Minibinder mutations against Paracoccus MobB

The target was molybdopterin-guanine dinucleotide biosynthesis protein B (MobB) from Paracoccus, and the binder was an 84-residue minibinder.

Target sequence: MKVFGVTGQKNSGKTGLTGRLIHEFRARGLSVSAIKHAHCHADIDHEGTDSFHLRAQGAGQVILSTPARWALMTELHAAAEPMLGDLIAQLTPCDLVLIEGYKTAPHPKIECHRPETGRPLLGAGFHIVAVASTGQPQTDLPLLDHDNTSAVADFVWTHAAEVA

Starting binder sequence: QKQKNLKIAKGESLDRLMLKVLDHMDFGDELTVKASQEMFAAYEKYKGKPEKEKNKALLEVYKKYKEVFSPFEESIEEMLKQLQ

Predicted complex (target, then binder):
Amino acid sequence: MKVFGVTGQKNSGKTGLTGRLIHEFRARGLSVSAIKHAHCHADIDHEGTDSFHLRAQGAGQVILSTPARWALMTELHAAAEPMLGDLIAQLTPCDLVLIEGYKTAPHPKIECHRPETGRPLLGAGFHIVAVASTGQPQTDLPLLDHDNTSAVADFVWTHAAEVA
Amino acid sequence: QKQKNLKIAKGESLDRLMLKVLDHMDFGDELTVKASQEMFAAYEKYKGKPEKEKNKALLEVYKKYKEVFSPFEESIEEMLKQLQ
């Protein structure tokens, strides 16, 4: 199982690129899972749903199960957030896990960039191995075309790390 | 200044808190990028070292760039209090 990350500044197009990569690898016949790091205290379920109600009444874990999909929700309260490795271990085996965010985790990742954001690159320090940009920023890292999904996917597959 | 309060779990270490800080940083300018790169480099250099030596290295970077890390000051100071 391989892991690779997509990071970048707000409005750099990282979610869009991650989605395009999922579609591309699926079209290549690979199984793909994704992990996204969200920083806000947003609820996963909506007020008025049964799962929200059960959680609001103090259930530490709630499973929502449907004919199409299921989800496990775990309330952390004072407990630590799971490490990225723990979340990867929760996934069923697949060919590739794409990770959006977790910029400080040790997996290799690309930095998404758009010149119009006016924000500087993070650069090589966070296990960033390439920049995927819509422009031509100055960088010592490999520079990929943000809009060339096939070329980005080739790079990702070549540089993804194996997970034991 | 407005604080970005981070959750500090029971038994959390300073190095894990500083990784959370870096994950929540807004990298809007070159100074913030530089400070964040130095913090991450200190983390990488000292991971696996004794806790006291690691914490000293991380706090040196924090103090050097205290203005950059000021949105997280309340969280960082709360951690330091728990380490005493």

The site consisted mostly of loops. The starting binder lay across target Lys103 and Thr104, reaching Gln9, His37, His39 and the stretches from His77 to Met83 and Arg119 to His127. Every structure and binding effect described here was a computational prediction, and none was measured.

1. K7V+D26R+D29M changed binder loop positions. Lys7 had hydrogen-bonded to the backbone of target His77 and Ala79, Asp26 had formed a salt bridge with target Arg119, and Asp29 had grazed target Pro120. With these mutations, the binder was predicted to grip far more loosely than the running best, which was the starting design. No reliable pose emerged. Placing arginine opposite Arg119 may have turned attraction into repulsion.

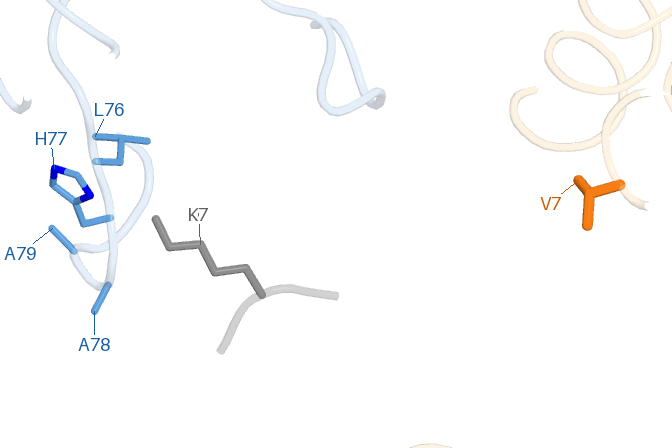
K7V overlaid on the earlier pose near target His77, Ala78 and Ala79, with the old side chain gray, the new one orange and target residues blue. Here and below, any dashes link polar atoms that lie close in one sampled model; only those that persist from model to model count as bonds in the text.

2. K7E+H24F+F40A replaced Lys7, the His24 in helix 1 that hydrogen-bonded to target His39, and the Phe40 in helix 2 that covered target Thr104, Gly125, Phe126 and His127. Predicted affinity fell sharply. Glu7 lost the backbone bonds, Phe24 touched His39 without bonding, and Ala40 reached only Gly125 and Phe126. Lost hydrogen bonds and reduced burial probably both contributed.

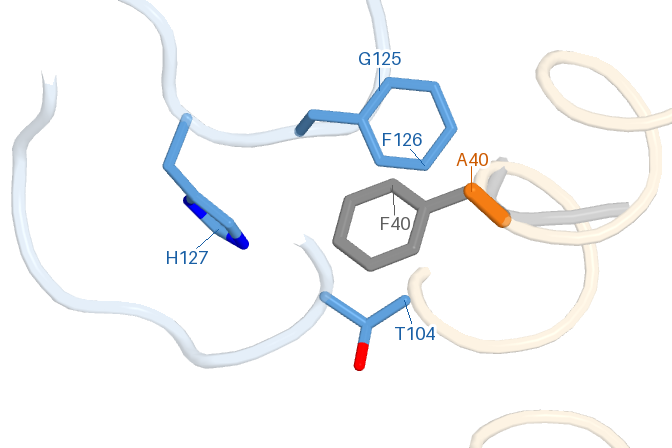
F40A beside target Thr104, Gly125, Phe126 and His127.

3. R16W+D29R+F40V altered Arg16, which rested against target Met83 from helix 1, along with Asp29 and Phe40. The variant was a much worse predicted binder than the running best. Trp16 still met Met83, but Val40 touched only Phe126, and binder His24 lost its bond to His39. Valine was probably too short to span the patch.

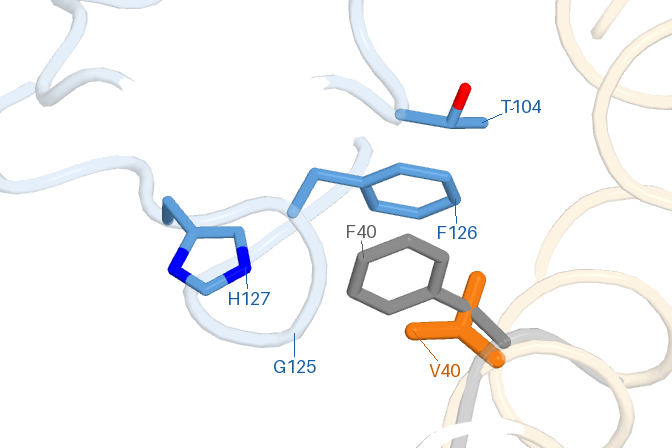
F40V beside target Thr104, Gly125, Phe126 and His127.

4. D23W+G28F+Q37M replaced Asp23 in helix 1, which had a salt bridge to target Lys103 and hydrogen bonds to the backbone there and at Thr104. Binder Gly28 had skimmed Arg119 and Pro120, and binder Gln37 had bonded to the Leu122 backbone. The variant bound far worse in the model. Trp23 lost the salt bridge and those backbone bonds, probably because indole cannot accept hydrogen bonds as a carboxylate does. Met37's new contacts with Leu122, Gly125 and Phe126 did not compensate.

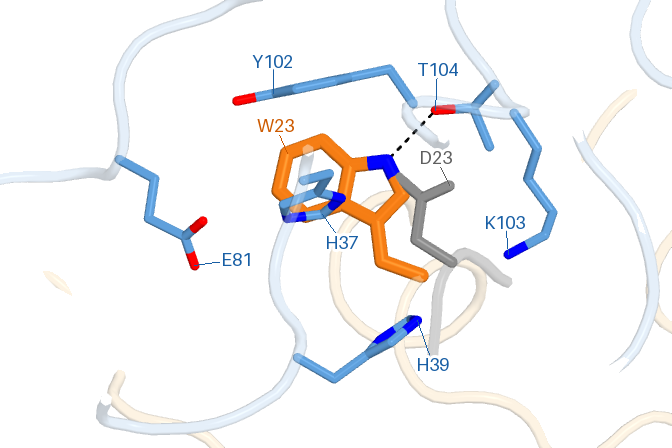
D23W among target His37, His39, Tyr102, Lys103 and Thr104.

5. L22F+H24L+F27H+Q37R changed binder His24 and Gln37, plus Leu22, which lay against target Thr104 and Phe126, and the loop residue Phe27, which lay against target Gln9, Lys103 and Leu122. The complex was predicted to be far looser than with the running best. No dependable pose was found, leaving the cause unclear, although a ring at binder position 22 may have crowded the interface.

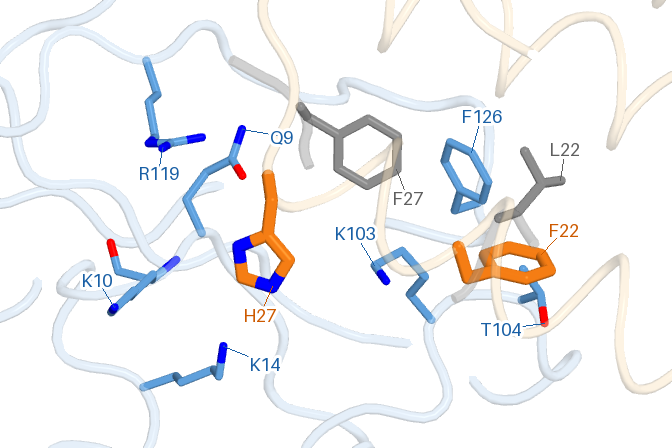
F27H and L22F overlaid on the earlier pose near target Gln9, Lys103, Thr104 and Phe126.

6. K7R+K10E+L22Y+F27H revisited binder Lys7, Leu22 and Phe27 and changed binder Lys10, which had grazed target Ala78. The predicted grip became much looser. The binder adopted a different pose, with Tyr22 bonding to target Gln9 and Glu111, His27 bonding to His39, and neither Arg7 nor Glu10 in steady contact. The new side chains apparently suited the original arrangement poorly.

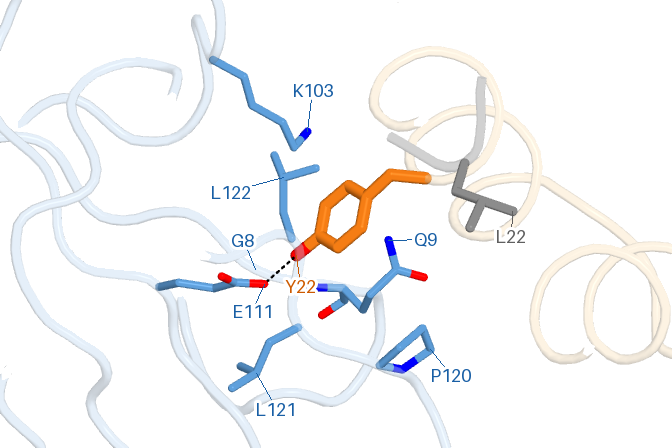
L22Y near target Gln9, Lys103, Glu111 and Leu122, with the old binder overlaid on the new pose.

7. R16A+L22Y+F40M replaced the binder's contact with Met83 and both Leu22 and Phe40, which shared target Thr104 and Phe126. Computed affinity dropped steeply. Ala16 made no steady contact, while Tyr22 and Met40 touched only Thr104. Their loss of Phe126 was a plausible cause, even though binder Phe27 now reached that ring.

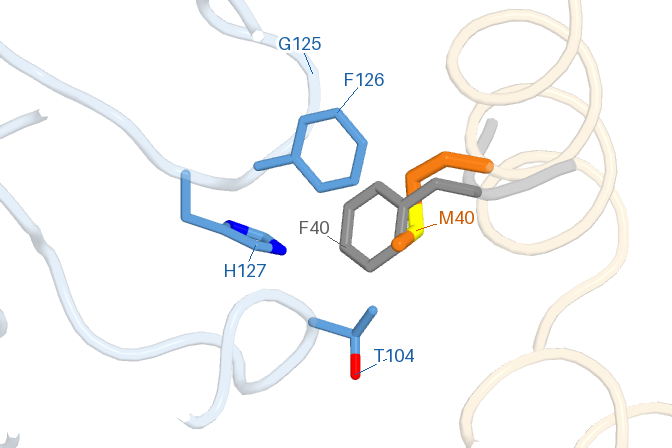
F40M beside target Thr104, Gly125, Phe126 and His127.

8. L19I+L22F+D26H changed Leu19 and Leu22, both against target Thr104, and Asp26, the partner of target Arg119. The variant was predicted to be a far worse binder than the running best, and it had no trustworthy pose. An aromatic residue at 22 and removal of the acid at 26 had each accompanied earlier losses, so either could have been responsible.

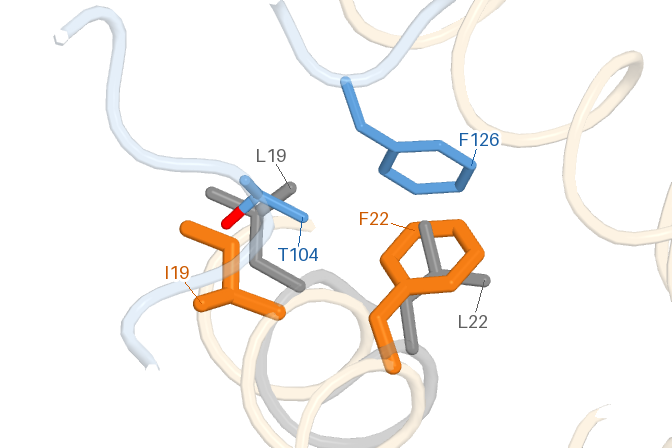
L22F and L19I near target Thr104 and Phe126.

9. L19Q+G28W+E30W+E44T changed Leu19, Gly28, the Glu30 that leaned on target Pro120, and the Glu44 that brushed target His127. The variant was predicted to bind worse. Gln19 gained a hydrogen bond to Thr104, Trp28 met Arg119 and Trp30 kept Pro120, but binder Asp23 and Asp26 lost their salt bridges. The added bulk may have disturbed those pairs.

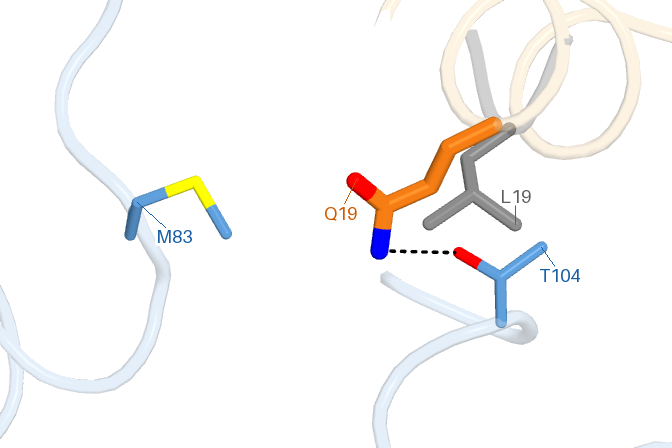
L19Q near target Met83 and Thr104.

10. K20R+L22I+G28P+F40H altered Lys20 in helix 1, which had only grazed target Glu81, together with Leu22, Gly28 and Phe40. The complex was predicted to be tighter, and this variant became the running best. Arg20 formed a salt bridge with Glu81, Ile22 added side-chain contact with Lys103, and His40 bonded to the Thr104 backbone while still touching Phe126. Pro28 hardly met the target but may have stiffened its loop. The new polar pairings offered a likely explanation, though no mutation was tested alone.

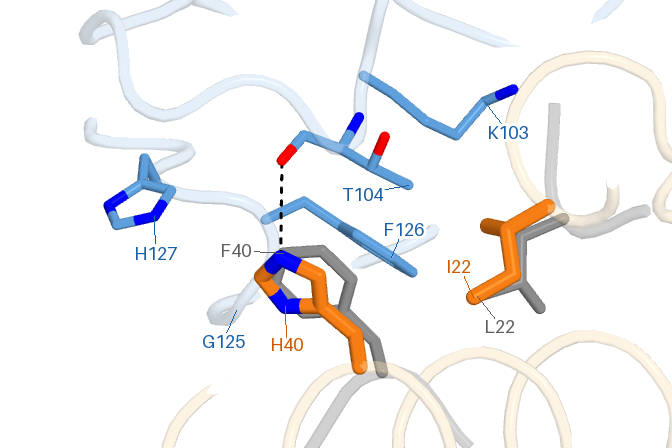
F40H and L22I near target Lys103, Thr104 and Phe126.

11. F27L+V33I+H40Q changed the new His40, the Phe27 against target Lys103 and Leu122, and the Val33 against target Pro120 and Leu122. The binder was expected to grip about as tightly as the running best, which was retained. Leu27 and Ile33 preserved the old contacts, Leu27 also reached Phe126, and Gln40 reproduced histidine's backbone bond. These positions seemed to tolerate replacements of similar chemistry.

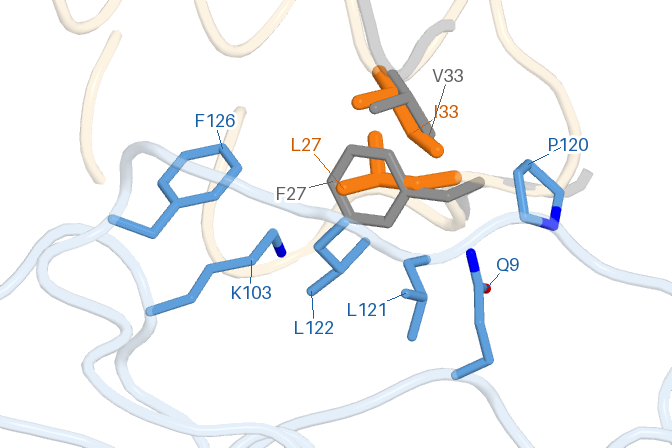
F27L and V33I near target Lys103, Pro120, Leu122 and Phe126.

12. H24Y+D26L+P28Y replaced Pro28, the His24 that now touched target His37 and bonded to Glu81, and the Asp26 that now paired with target Lys10 and Arg119. Predicted affinity fell a long way, and no convincing pose remained. Leucine could not pair with that basic patch, a possible cause consistent with the earlier changes at 26.

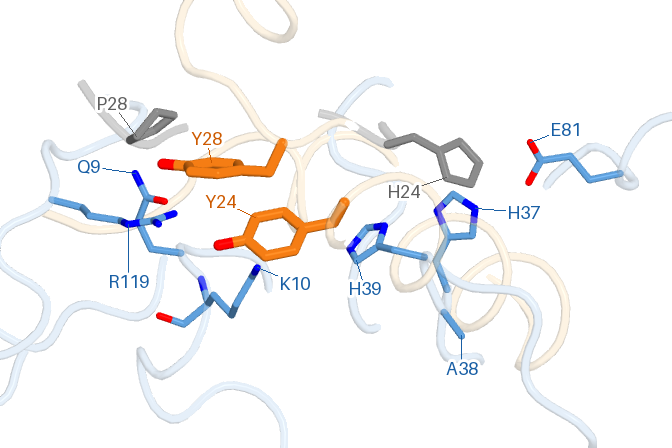
H24Y and P28Y overlaid on the earlier pose near target His37, His39, Glu81 and Arg119.

13. R20Q+F27Y+D29A+E30F changed Arg20, the partner of target Glu81, along with Phe27 and the acidic Asp29 and Glu30 beside target Pro120. The model made this a much worse binder than the running best. Gln20 lost the salt bridge, binder His24 no longer lay against Glu81, and Phe30 only skimmed Pro120. Tyr27 kept phenylalanine's contacts, so the weakened hold on Glu81 was a likelier cause.

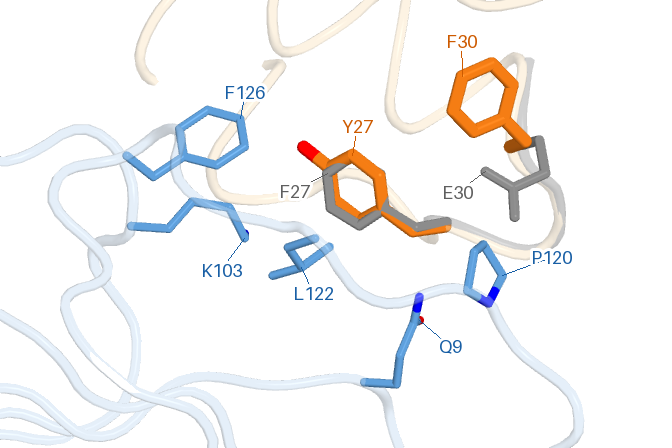
F27Y and E30F near target Gln9, Lys103, Pro120 and Leu122.

14. F27L+Q37L+H40W changed Phe27 and the helix 2 residues Gln37 and His40, which bonded to the backbone of target Leu122 and Thr104, respectively. The variant was predicted to bind better and became the running best. Leu37 settled against Phe126, and Trp40 covered Thr104, Gly125, Phe126 and His127. Leu27 kept only its backbone bond to Gln9, while binder His24 regained its bond to His39. Broader nonpolar burial around Phe126 probably outweighed the lost hydrogen bonds.

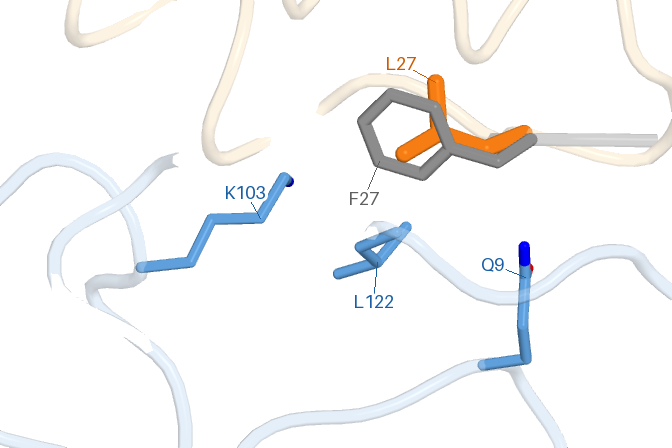
F27L near target Gln9, Lys103 and Leu122.

15. A9G+L27P+L37Q+W40Q replaced binder Ala9, which grazed target Ala80, Leu27, which bonded to target Gln9, and the Leu37 and Trp40 on target Phe126. The modelled complex was looser than with the running best. Pro27 kept the backbone bond, and the glutamines restored bonds to Leu122 and Thr104, but coverage of Gly125 and His127 disappeared. This supported the inference that the patch preferred broad nonpolar contact.

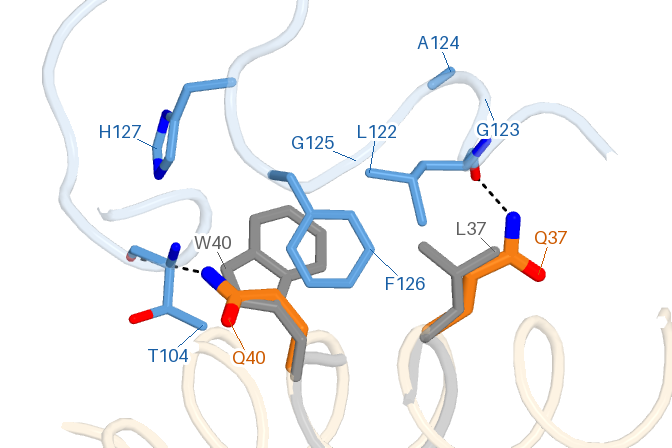
W40Q and L37Q near target Thr104, Leu122, Gly125, Phe126 and His127.

16. A9I+R16S+D29E changed binder Ala9 and Asp29, both marginal contacts, and the Arg16 against target Met83. The binder was predicted to grip far more loosely than the running best, with no credible pose. Serine was probably too short to reach Met83, but the old contacts did not explain so large a loss.

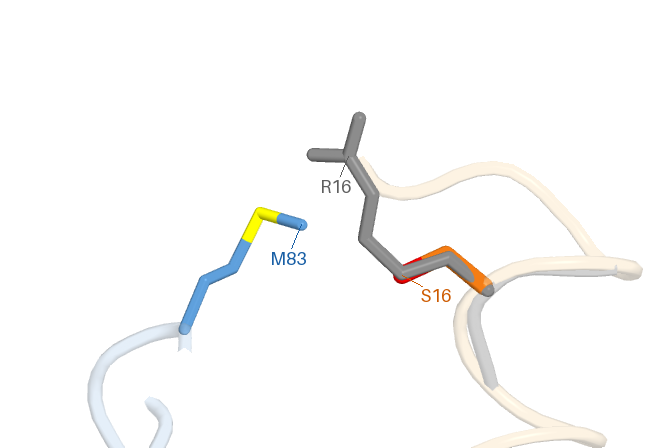
R16S overlaid on the earlier pose near target Met83.

17. D23N+H24Y+S36L changed Asp23, bonded to target Lys103 and Thr104, His24, bonded to target His39 and Glu81, and Ser36, which brushed target Phe126. Predicted affinity fell, and the running best was retained. Asn23 kept the hydrogen bonds, Tyr24 bonded to target His37 and Glu81 but no longer to His39, and Leu36 added little. The contacts did not clearly explain the decline, though losing negative charge near Lys103 may have mattered.

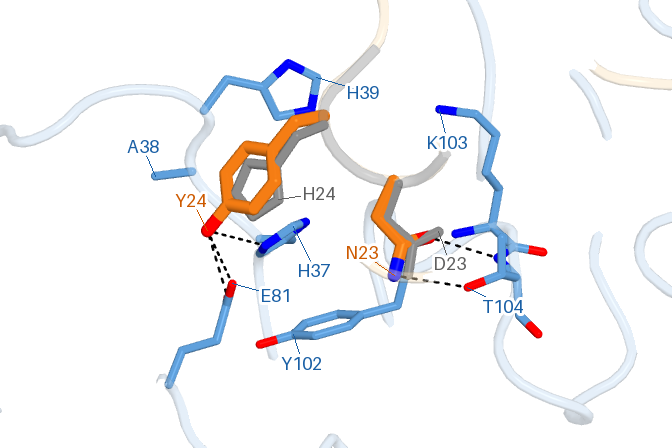
D23N and H24Y among target His37, His39, Glu81, Lys103 and Thr104.

The best design overall came from trial 14 and carried K20R+L22I+F27L+G28P+Q37L+F40W relative to the start. It had a confidently modelled interface and was predicted to bind far better than the starting design.

Final binder sequence: QKQKNLKIAKGESLDRLMLRVIDHMDLPDELTVKASLEMWAAYEKYKGKPEKEKNKALLEVYKKYKEVFSPFEESIEEMLKQLQ

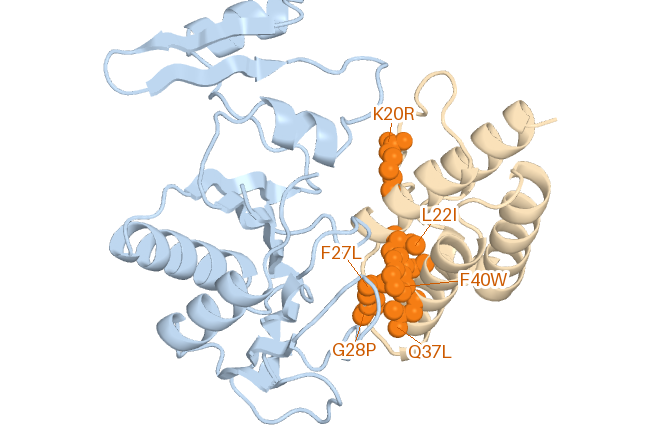
The final complex, with the target pale blue, the binder pale orange and side chains that differ from the start shown as orange spheres.

Because mutations came in groups, the preferences at individual positions were inferences. The predictions favored a polar center, with binder Asp23 bonding to target Lys103 and Thr104, and binder His24 to target His39 and Glu81. Complementary charges flanked it, with binder Arg20 facing Glu81 and binder Asp26 facing Arg119. Around target Thr104 and Phe126, they favored aliphatic residues at binder positions 19, 22 and 37 and a broad ring, preferably tryptophan, at 40. Binder position 27 accepted leucine or phenylalanine, and 33 accepted valine or isoleucine against Pro120 and Leu122.

The predictions argued against aromatic residues at binder position 22, small side chains at 40, and replacing Asp23, His24 or Asp26. Every variant that changed binder Lys7, Arg16 or Asp29 also fared far worse, although the slight contact made by Asp29 offered no reason why.